# Reading an Acidic, Mixed-Polarity Helical Surface: Substitutions in a Three-Helix Minibinder

## The chemical problem

The target is a DUF302 domain-containing protein from Rhodobacterales. The site offers three kinds of surface close together. Acidic residues, Glu22, Asp23 and Glu29, surround the aromatic ring of Phe26. Next come the polar side chains of Thr30, Thr33 and Asn34. Beyond them lies a loop with Gly36, Leu37 and Val38, where there is little charge to work with. A binder must answer all three at once.

Target sequence: MGASAALAQETAVAYAFDGTFEDAAFAVETAITNRGLVIDYISHVGEMLNRTGADVGSDIVLFDEADIYVFCSAVLSRRAMEADPLNIAFCPYGIFVAERDGQVTIGYRTYPDGPMDEVEALLDDIAREAAGS

The binder is an 88-residue minibinder whose helices 1 and 2 supply the contacts. On helix 1, Lys14, Arg18 and Arg22 face the acids, Gln25 meets the threonines, and Trp28 and Leu29 reach Asn34, Thr33 and Gly36. On helix 2, Trp56 and Phe60 lie against Asp23, with Trp56 also on Phe26 and Phe60 on Phe17.

Starting binder sequence: SAEERHEREVEALKKEIRDLTRAYQRRWLEALASGEASEEEIEELASTLRILASIWNEVFKNGKRLSDESKEAVLRILEELKRAFDAQ

This is the structural model for those sequences.
């Protein structure tokens, strides 16, 4: 709640996906790629968390599977950083696909209102298309 | 059982559609980035991706009710697109 208590909003938007993790991953990949956007890499956060649990003394399985599809938009990234170069802090962009207790979701992080609104709209368009909503 | 066979066939179709779509996506993005591909070549690849998206939607949304005739029709289209891809 610190200095941004008046802007305390959900950290993420997520949509339920009716299908397998593989189908959701393909839908996200396709929704990004068919917009002419290049996926820079895929962060396998679920695998990392499951592999490292013992190292941190935890036996809790957070996700059955979870990946983050990382990409940028040359136009939107340049526009955001021309407005304020410190908006580099919001790059790169990501769409996550997560399966927890057999439920698959597709989502993205939120941003403060302002110059990142356009990026958030793009992320929402991708997530909604991939989820079939 | 017949239901189990059907499910395996639908999943096999989904895998083929995903694999071929990914291959065409890579080629399309390469063409866009190169500056050497013609507008016609780029549009033909985009048109193929639209066909694959349409087939995916049919198989993904209607898989349980997919007739044998429909499964065969999808396979024929995928074979044609795969041959076209390999001929490049």
């Amino acid at each position: 709640m610190g200095a941004s208590a008046a802007l305390a909003q959900e950290t993420a938007v997520a949509y339920a996906f009716d299908g397998t993790f593989e189908d959701a991953a393909f839908a996200v990949e396709t929704a990004i790629t068919n917009r002419g956007l290049v996926i820079d890499y895929i962060s396998h956060v679920g695998e990392m968390l499951n592999r490292t649990g013992a190292d941190v003394g935890s036996d809790i399985v957070l996700f059955d599977e979870a990946d983050i599809y990382v990409f940028c938009s040359a136009v939107l990234s340049r526009r955001a950083m021309e407005a304020d170069p410190l908006n580099i802090a919001f790059c790169p962009y990501g769409i996550f696909v997560a399966e927890r207790d057999g439920q698959v979701t597709i989502g993205y992080r939120t941003y403060p209102d302002g110059p990142m609104d356009e990026v958030e709209a793009l992320l929402d368009d991708i997530a909604r298309e991939a989820a079939g909503s | 059982s017949a239901e189990e066979r059907h499910e395996r066939e639908v999943e096999a179709l989904k895998k083929e559609i995903r694999d071929l779509t990914r291959a065409y996506q890579r080629r399309w993005l390469e063409a866009l980035a190169s500056g050497e591909a013609s507008e016609e070549e780029i549009e033909e690849l985009a048109s193929t991706l639209r066909i694959l998206a349409s087939i995916w939607n049919e198989v993904f949304k209607n898989g349980k009710r997919l007739s044998d005739e429909s499964k065969e029709a999808v396979l024929r289209i995928l074979e044609e697109l795969k041959r076209a891809f390999d001929a490049q």

Every structure here is a computed model, and whether a substitution strengthens, weakens or preserves binding is likewise a computational judgement, not a measurement. Each candidate is compared with the incumbent, the best design so far.

## R18S, Q25M, L29I, F60L

The first candidate changes four binder residues. Arg18 pairs with target Glu22 and Asp23 and covers Phe26; Gln25 hydrogen-bonds to Thr30 and touches Thr33; Leu29 rests on Thr33 and Gly36; Phe60 sits against Phe17 and Asp23. The modelled interaction gets much weaker, and the incumbent stays. The new side chains have no reliable placement, so their contacts cannot be read. Losing the positive charge of Arg18 beside two acids may contribute, but the four effects are not separated.

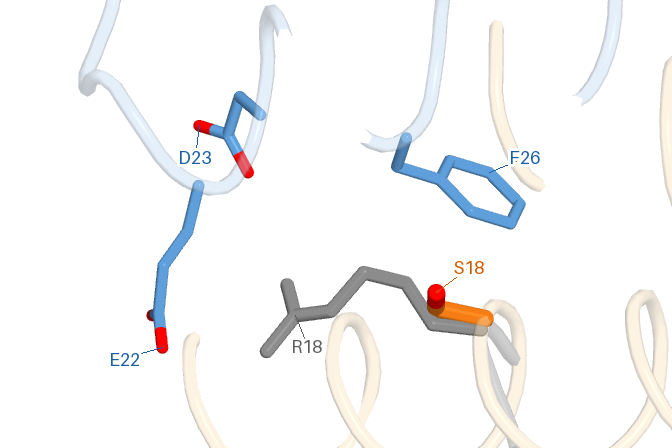
R18S, laid onto the earlier design's pose, near target Glu22, Asp23 and Phe26; the old side chain is gray, the new one orange and the target blue. Each close-up shows one of several predicted models, with close polar atoms joined by dashes; a bond that most other predictions lack is treated as absent in the text.

## L49A

Binder Leu49, on helix 2, has no steady contact with the target. Trimming it to alanine leaves the modelled interaction essentially unchanged, and the incumbent is kept. Ala49 only grazes target Asn34, while binder Gln25 loses its hydrogen bond to Thr30. A likely reason for the small effect is that Leu49 has little direct contact to lose in this design.

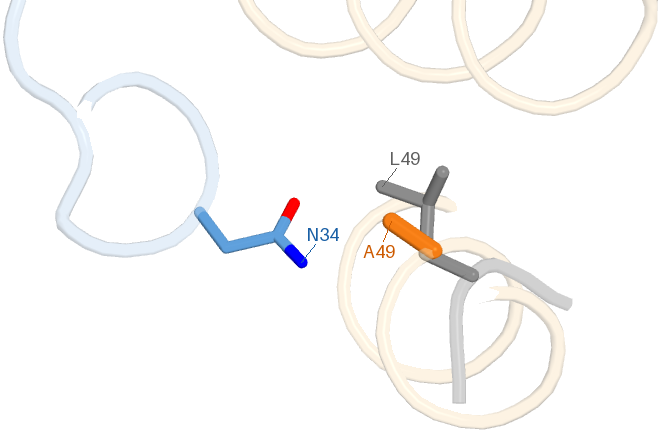
L49A near target Asn34.

## Q25L

This substitution tests binder Gln25 alone, replacing a side chain that hydrogen-bonds to target Thr30 and packs against Thr33. The result is a weaker modelled interaction, so glutamine remains in the incumbent. Leu25 has no dependable modelled position. Leucine cannot form side-chain hydrogen bonds, which probably makes it a poorer partner for this polar patch.

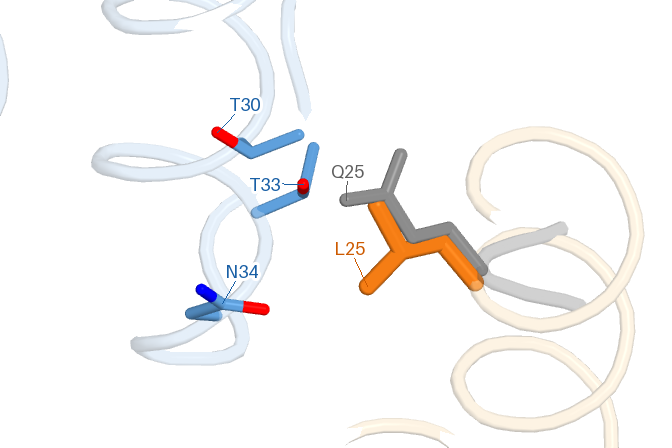
Q25L near target Thr30, Thr33 and Asn34.

## R18Y, R22K, L29Q, F60M

Four binder positions change together. Arg18 serves Glu22, Asp23 and Phe26 of the target; Arg22 forms a salt bridge with Glu29; Leu29 packs on Thr33 and Gly36; Phe60 contacts Phe17 and Asp23. Again the modelled interaction gets weaker, and the candidate is set aside. None of the four replacements is placed with confidence. R22K keeps its positive charge, whereas L29Q puts a polar group where a greasy one was; that mismatch may matter, though nothing here isolates it.

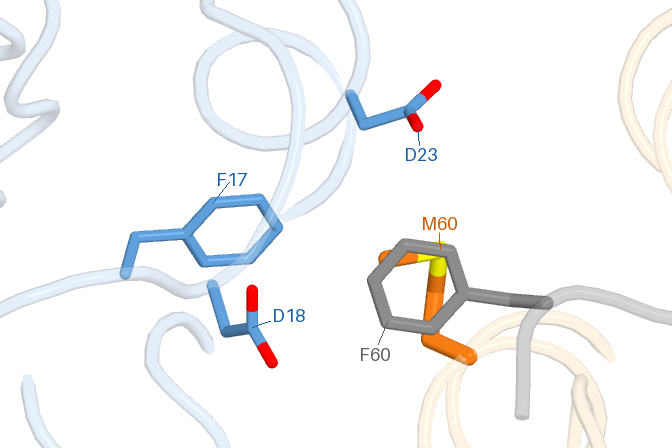
F60M near target Phe17, Asp18 and Asp23.

## R18L, Q25L, L29H, W56H

Here binder Arg18 gives up its charge, Gln25 its polar group, and Leu29 its aliphatic side chain. Trp56, which covers target Asp23 and Phe26 from helix 2, becomes a smaller, more polar ring. The modelled interaction weakens greatly, leaving the incumbent in place. No trustworthy contacts emerge for the new residues. Q25L is already unfavorable alone, so it may contribute, but the size of the drop cannot be assigned to any one substitution.

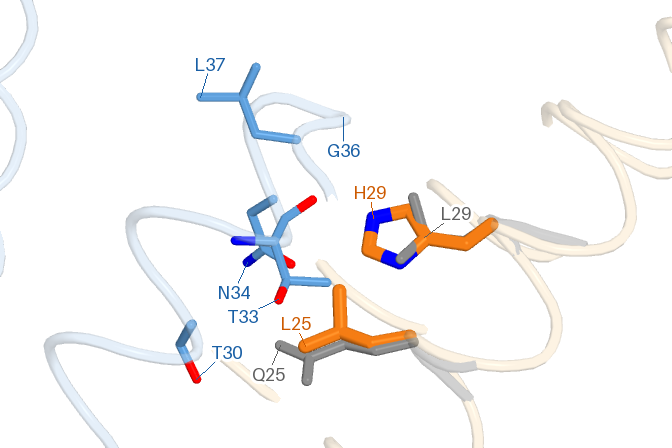
L29H and Q25L, laid onto the earlier design's pose, near target Thr30, Thr33, Asn34, Gly36 and Leu37.

## W28F

Binder Trp28, on helix 1, packs against target Asn34. Phenylalanine keeps an aromatic ring but makes it smaller. With this single substitution the modelled interaction gets much stronger, and the candidate becomes the incumbent. Phe28 still packs on Asn34. Around it, binder Leu29 gains Val38, Leu49 gains Asn34 and Phe60 gains Gly19, although Arg18 loses its salt bridge to Asp23. The smaller ring may let its neighbors settle closer to the target.

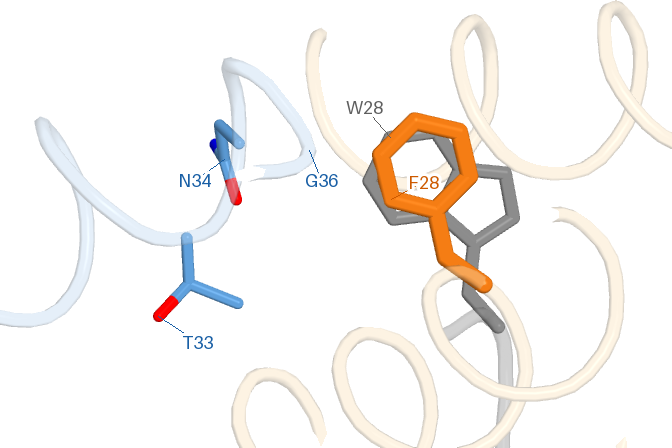
W28F near target Thr33, Asn34 and Gly36.

## R83E

Binder Arg83 lies on helix 3 and has no steady target contact. Reversing its charge to glutamate makes no real difference to the modelled interaction, so the incumbent, now carrying Phe28, is retained. Glu83 makes no steady contact either, and its distance from the interface is the simplest explanation.

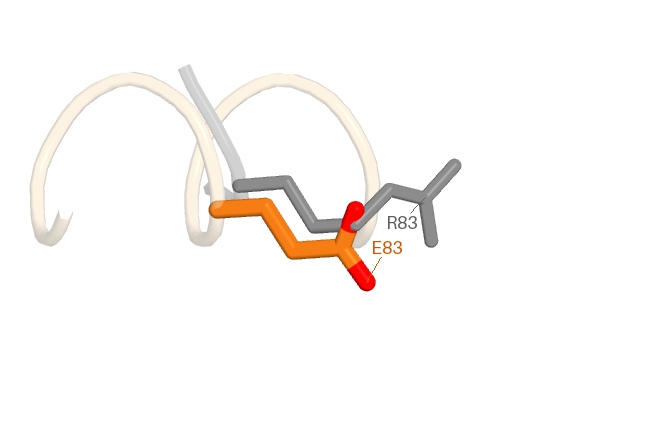
R83E, with no target residue close enough to be drawn.

## L29H

Leu29 of the binder now packs on target Thr33, Gly36 and Val38. Histidine is tested there alone. The modelled interaction becomes much weaker, and leucine stays. Yet the model shows new contacts: the His29 side chain hydrogen-bonds to the backbone of Thr33 and packs on Gly36, Leu37 and Val38, while Gln25 hydrogen-bonds to Thr33. Phe28, however, loses Asn34. Histidine is more polar than leucine, and its added hydrogen bond apparently does not compensate.

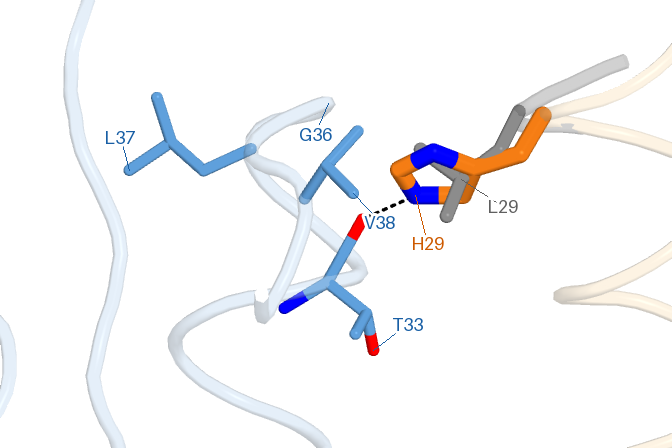
L29H near target Thr33, Gly36, Leu37 and Val38.

## L29F, L32K, L49V, F60N

This candidate alters binder Leu29 on Thr33, Gly36 and Val38; Leu32, which just reaches Gly36; Leu49 on Asn34; and Phe60 on Phe17, Gly19 and Asp23. Much of the modelled interaction is lost, and the incumbent holds. The replacements lack a reliable arrangement. Two of them, L32K and F60N, exchange greasy side chains for polar ones, a plausible but unisolated source of trouble.

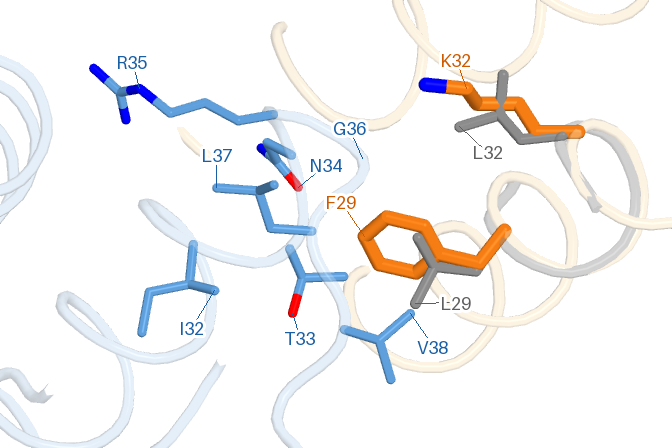
L29F and L32K, laid onto the earlier design's pose, near target residues Ile32 through Val38.

## K14H

Near the start of the interface, binder Lys14 forms a salt bridge with target Asp23. Replacing it with histidine gives a weaker modelled interaction, and lysine is kept. His14 has no steady contact with the target. Histidine is usually less positively charged than lysine near neutral pH, so the likely cost is a lost charge pairing.

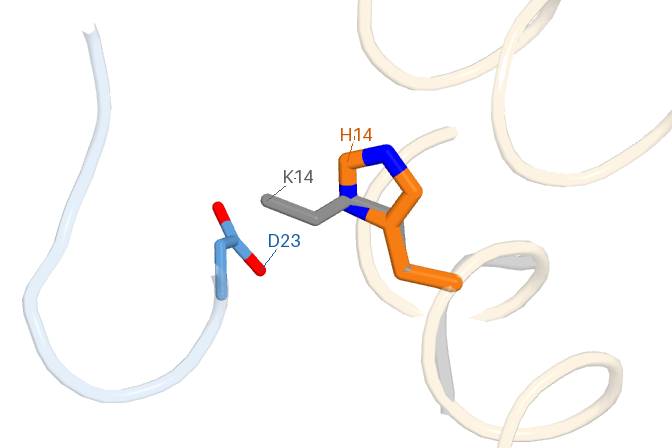
K14H near target Asp23.

## L29F

Binder Leu29 is tested again by itself, this time with an aromatic replacement. The incumbent's leucine packs on target Thr33, Gly36 and Val38. The modelled interaction gets much weaker with phenylalanine, which is not adopted. Phe29 has no confident placement. Its hydrophobic character is retained, so the larger, rigid ring is the likelier problem.

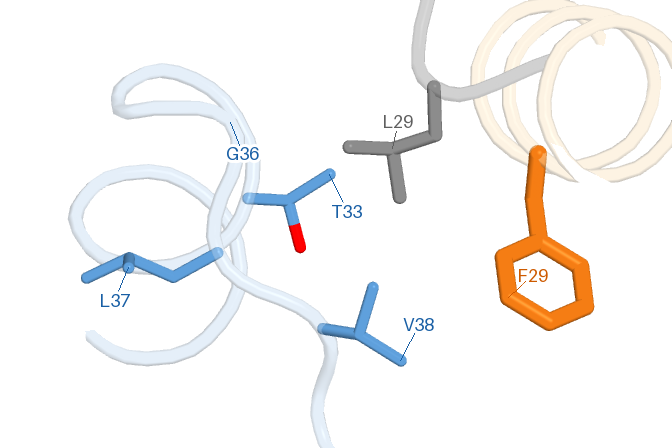
L29F near target Thr33, Gly36, Leu37 and Val38.

## R18E, R22V, F28L, L49A

Two binder arginines are removed: Arg18, which pairs with target Glu22 and covers Phe26, and Arg22, which pairs with Glu29. Phe28 and Leu49, both on Asn34, are also trimmed. The modelled interaction suffers a large loss, and the incumbent continues. No reliable contacts can be described. Glu18 would place negative charge near the target's acids, so repulsion is a reasonable suspicion, though not an isolated cause.

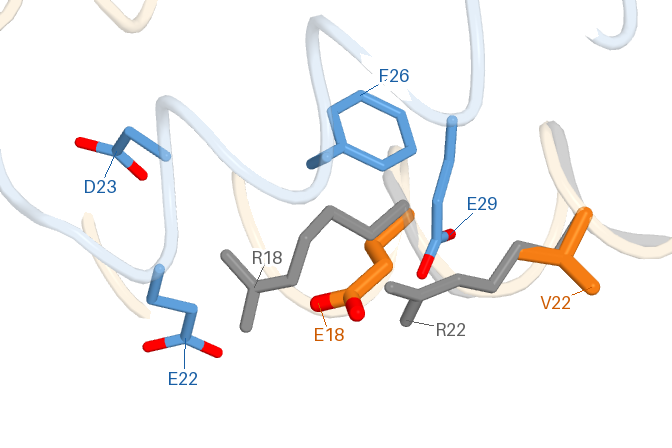
R18E and R22V, laid onto the earlier design's pose, near target Glu22, Asp23, Phe26 and Glu29.

## K14L, R18K, L29Y, L49I

In the incumbent, binder Lys14 pairs with Asp23, Arg18 pairs with Glu22 and packs on Phe26, Leu29 covers Thr33, Gly36 and Val38, and Leu49 touches Asn34. Together the four substitutions make the modelled interaction much weaker; none is carried forward. Their new positions are uncertain. K14L removes a charge facing an acid, while L29Y introduces a bulky ring, and either could contribute.

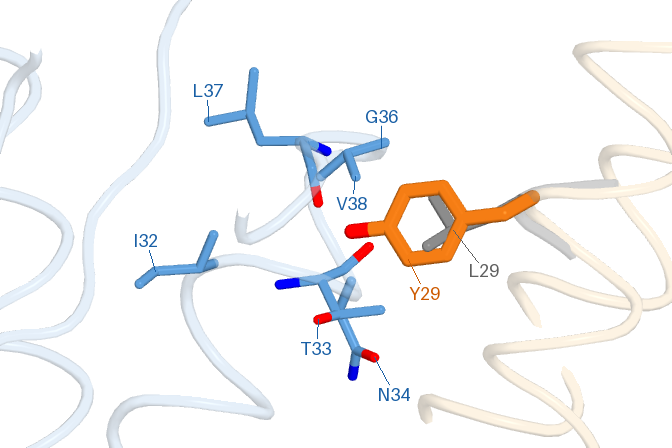
L29Y, laid onto the earlier design's pose, near target Ile32, Thr33, Asn34, Gly36, Leu37 and Val38.

## T21I, Q25A, S47A, L81I

Binder Thr21 packs on target Phe26, and Gln25 hydrogen-bonds to Thr30 and Asn34 while packing on Thr33. Ser47 and Leu81 have no steady target contacts. The combined candidate shows a much weaker modelled interaction, so the incumbent survives. The model offers no dependable new contacts. Ala25 cannot replace glutamine's side-chain hydrogen bonds, which may explain part of the loss.

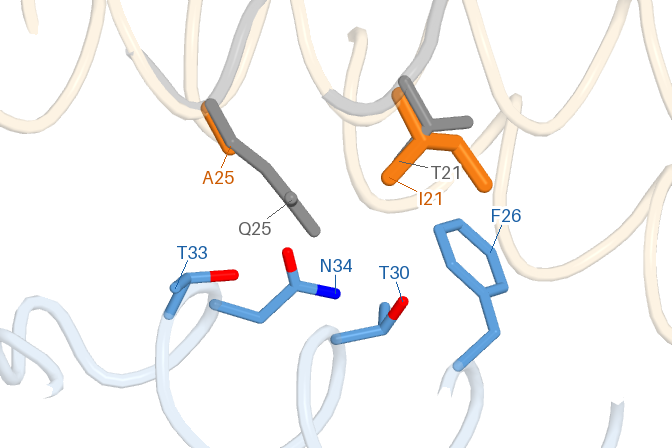
Q25A and T21I near target Phe26, Thr30, Thr33 and Asn34.

## R18K, F28M, L29V, L49I

The binder's Arg18 keeps a positive charge as lysine, Phe28 loses its ring, and Leu29 and Leu49 become branched alternatives. Their starting partners are Glu22 and Phe26 for Arg18, Asn34 for Phe28 and Leu49, and Thr33, Gly36 and Val38 for Leu29. The modelled interaction drops sharply, and the incumbent remains. Without confident placements, the contacts do not reveal which substitution is responsible.

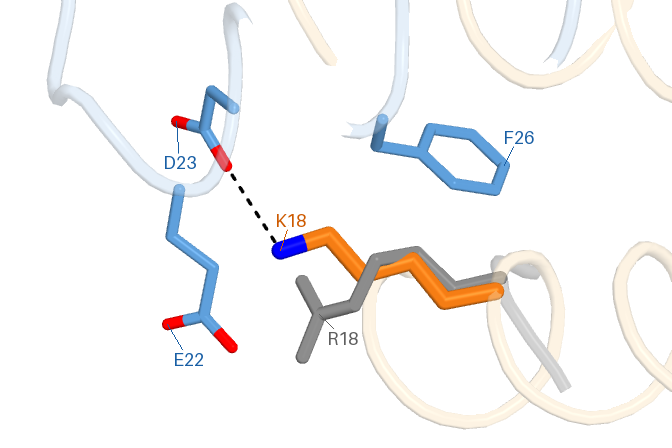
R18K near target Glu22, Asp23 and Phe26.

## L32T

Binder Leu32 makes only slight contact with target Gly36. Threonine at this position nevertheless leaves the modelled interaction much weaker, and leucine is retained. Thr32 has no steady contact, and the losses spread: Phe28 and Leu49 both lose Asn34, and Leu29 loses Val38. Threonine is smaller and more polar, so Leu32 may matter mainly by supporting its neighbors.

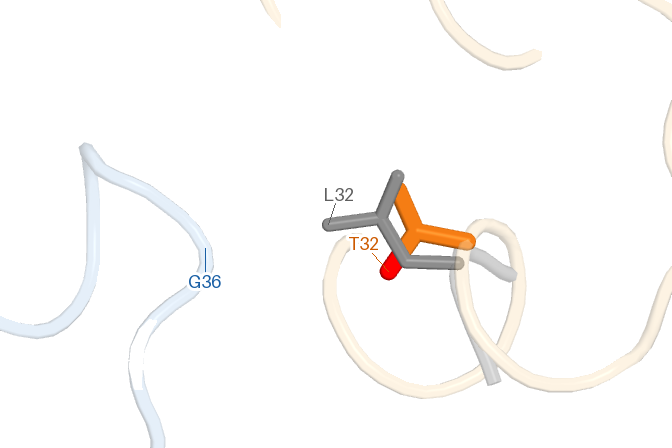
L32T near target Gly36.

## R50K, W56F, E58F, F60V

Four helix 2 residues of the binder change. Trp56 packs on target Asp23 and Phe26, and Phe60 on Phe17, Gly19 and Asp23; Arg50 and Glu58 make no steady contact. The modelled interaction gets stronger, and this candidate becomes the incumbent. Phe56 keeps both of Trp56's partners, whereas Val60 keeps only Asp23. Lys14 now also packs on Asp23, and Arg22 on Phe26. Smaller side chains at 56 and 60 may allow this closer approach, but the gain belongs to the set.

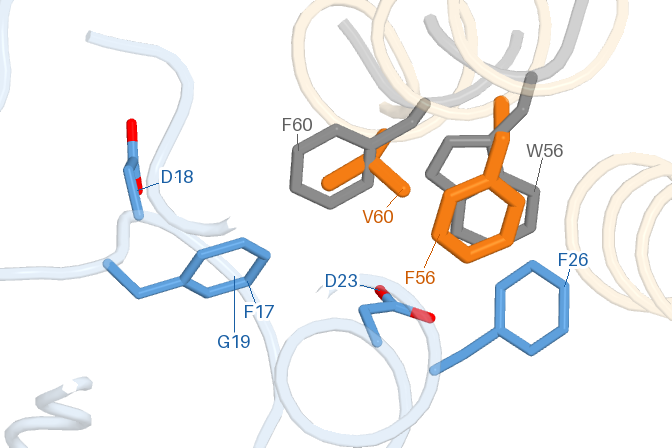
F60V and W56F near target Phe17, Asp18, Gly19, Asp23 and Phe26.

## R22F, L29M, F56Y, N57E

Binder Arg22 packs on target Phe26 and pairs with Glu29; Leu29 covers Thr33 and Gly36; Phe56 covers Asp23 and Phe26; Asn57 grazes Gly132. Changing all four yields a weaker modelled interaction, and the incumbent is unchanged. Phe22 still packs on Phe26 and Glu29, Met29 adds Val38, and Tyr56 adds a hydrogen bond to Asp23. Glu57 still grazes Gly132, but Gln25 loses Thr30. Losing Arg22's charge may outweigh the additions.

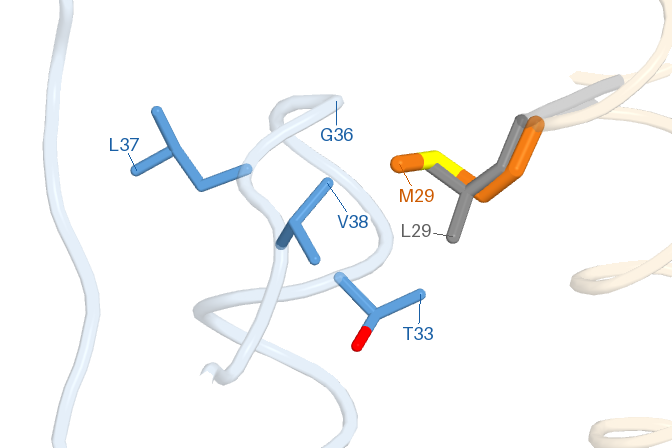
L29M near target Thr33, Gly36, Leu37 and Val38.

## E11K, T21S, F56R, V60R

Binder Glu11 sits near the like-charged target Glu22. Thr21 packs on Phe26, Phe56 on Asp23 and Phe26, and Val60 on Asp23. The modelled interaction gets much weaker despite three added positive charges, and the incumbent stands. Lys11 finds no steady contact, while Ser21 keeps Phe26. The Arg56 side chain hydrogen-bonds to Asp23's backbone and packs on Phe26 and Ala27; that of Arg60 does so to Asp18's backbone and packs on Phe17 and Asp23. Lys14 loses its packing on Asp23. Extra charge may not repay the loss of compact hydrophobic residues.

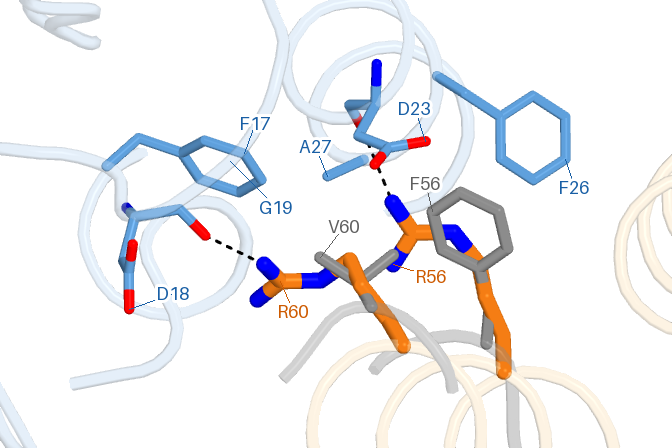
V60R and F56R near target Phe17, Asp18, Gly19, Asp23, Phe26 and Ala27.

## The final design

The overall best is the design carrying W28F, R50K, W56F, E58F and F60V. Its modelled interaction is much stronger than the starting binder's.

Final binder sequence: SAEERHEREVEALKKEIRDLTRAYQRRFLEALASGEASEEEIEELASTLKILASIFNFVVKNGKRLSDESKEAVLRILEELKRAFDAQ

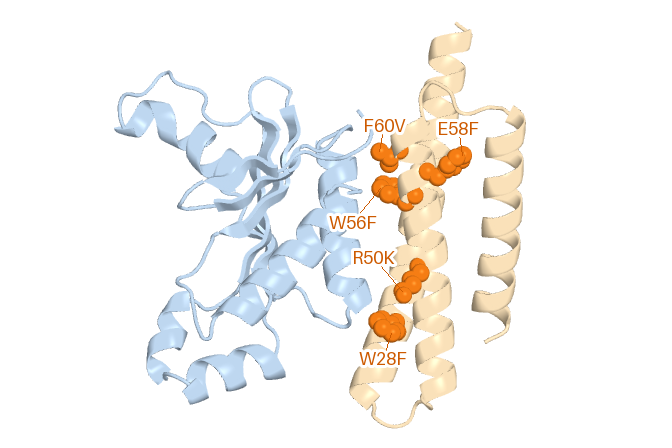
The whole final complex, with the target pale blue, the binder pale orange and the side chains that differ from the start shown as orange spheres.

## What this target wants from a binder

The predictions favor a positively charged edge facing the target's acids. Lys14 is the best-supported case, since histidine alone weakens the modelled interaction. Arg18 and Arg22 pair with Glu22 and Glu29, and every candidate that replaces either one does worse, but always alongside other substitutions. Keeping them is sensible; their individual value is unproven.

At position 25, the predictions favor glutamine, which can hydrogen-bond within the Thr30, Thr33 and Asn34 patch. Leucine alone is worse there. At position 28, a phenylalanine against Asn34 is strongly preferred to tryptophan; leucine and methionine appear only in losing combinations.

Position 29 calls for leucine against Thr33 and Gly36. Histidine and phenylalanine each cause a large predicted loss alone, and no other replacement tried there belongs to a winning candidate. Leu32 also deserves protection despite its slight contact. Leu49 is less settled: alanine is tolerated in the starting design, but changes made after Leu49 gains Asn34 occur only in losing sets.

On helix 2, phenylalanine at 56 and valine at 60 suit the surface around Asp23 and Phe26 as part of a successful group, without proof that each helps alone. Avoid assuming that more charge, a larger ring or an extra hydrogen bond must improve binding: candidates with each of these features are predicted to do worse. Away from the interface, Arg83 appears free to change.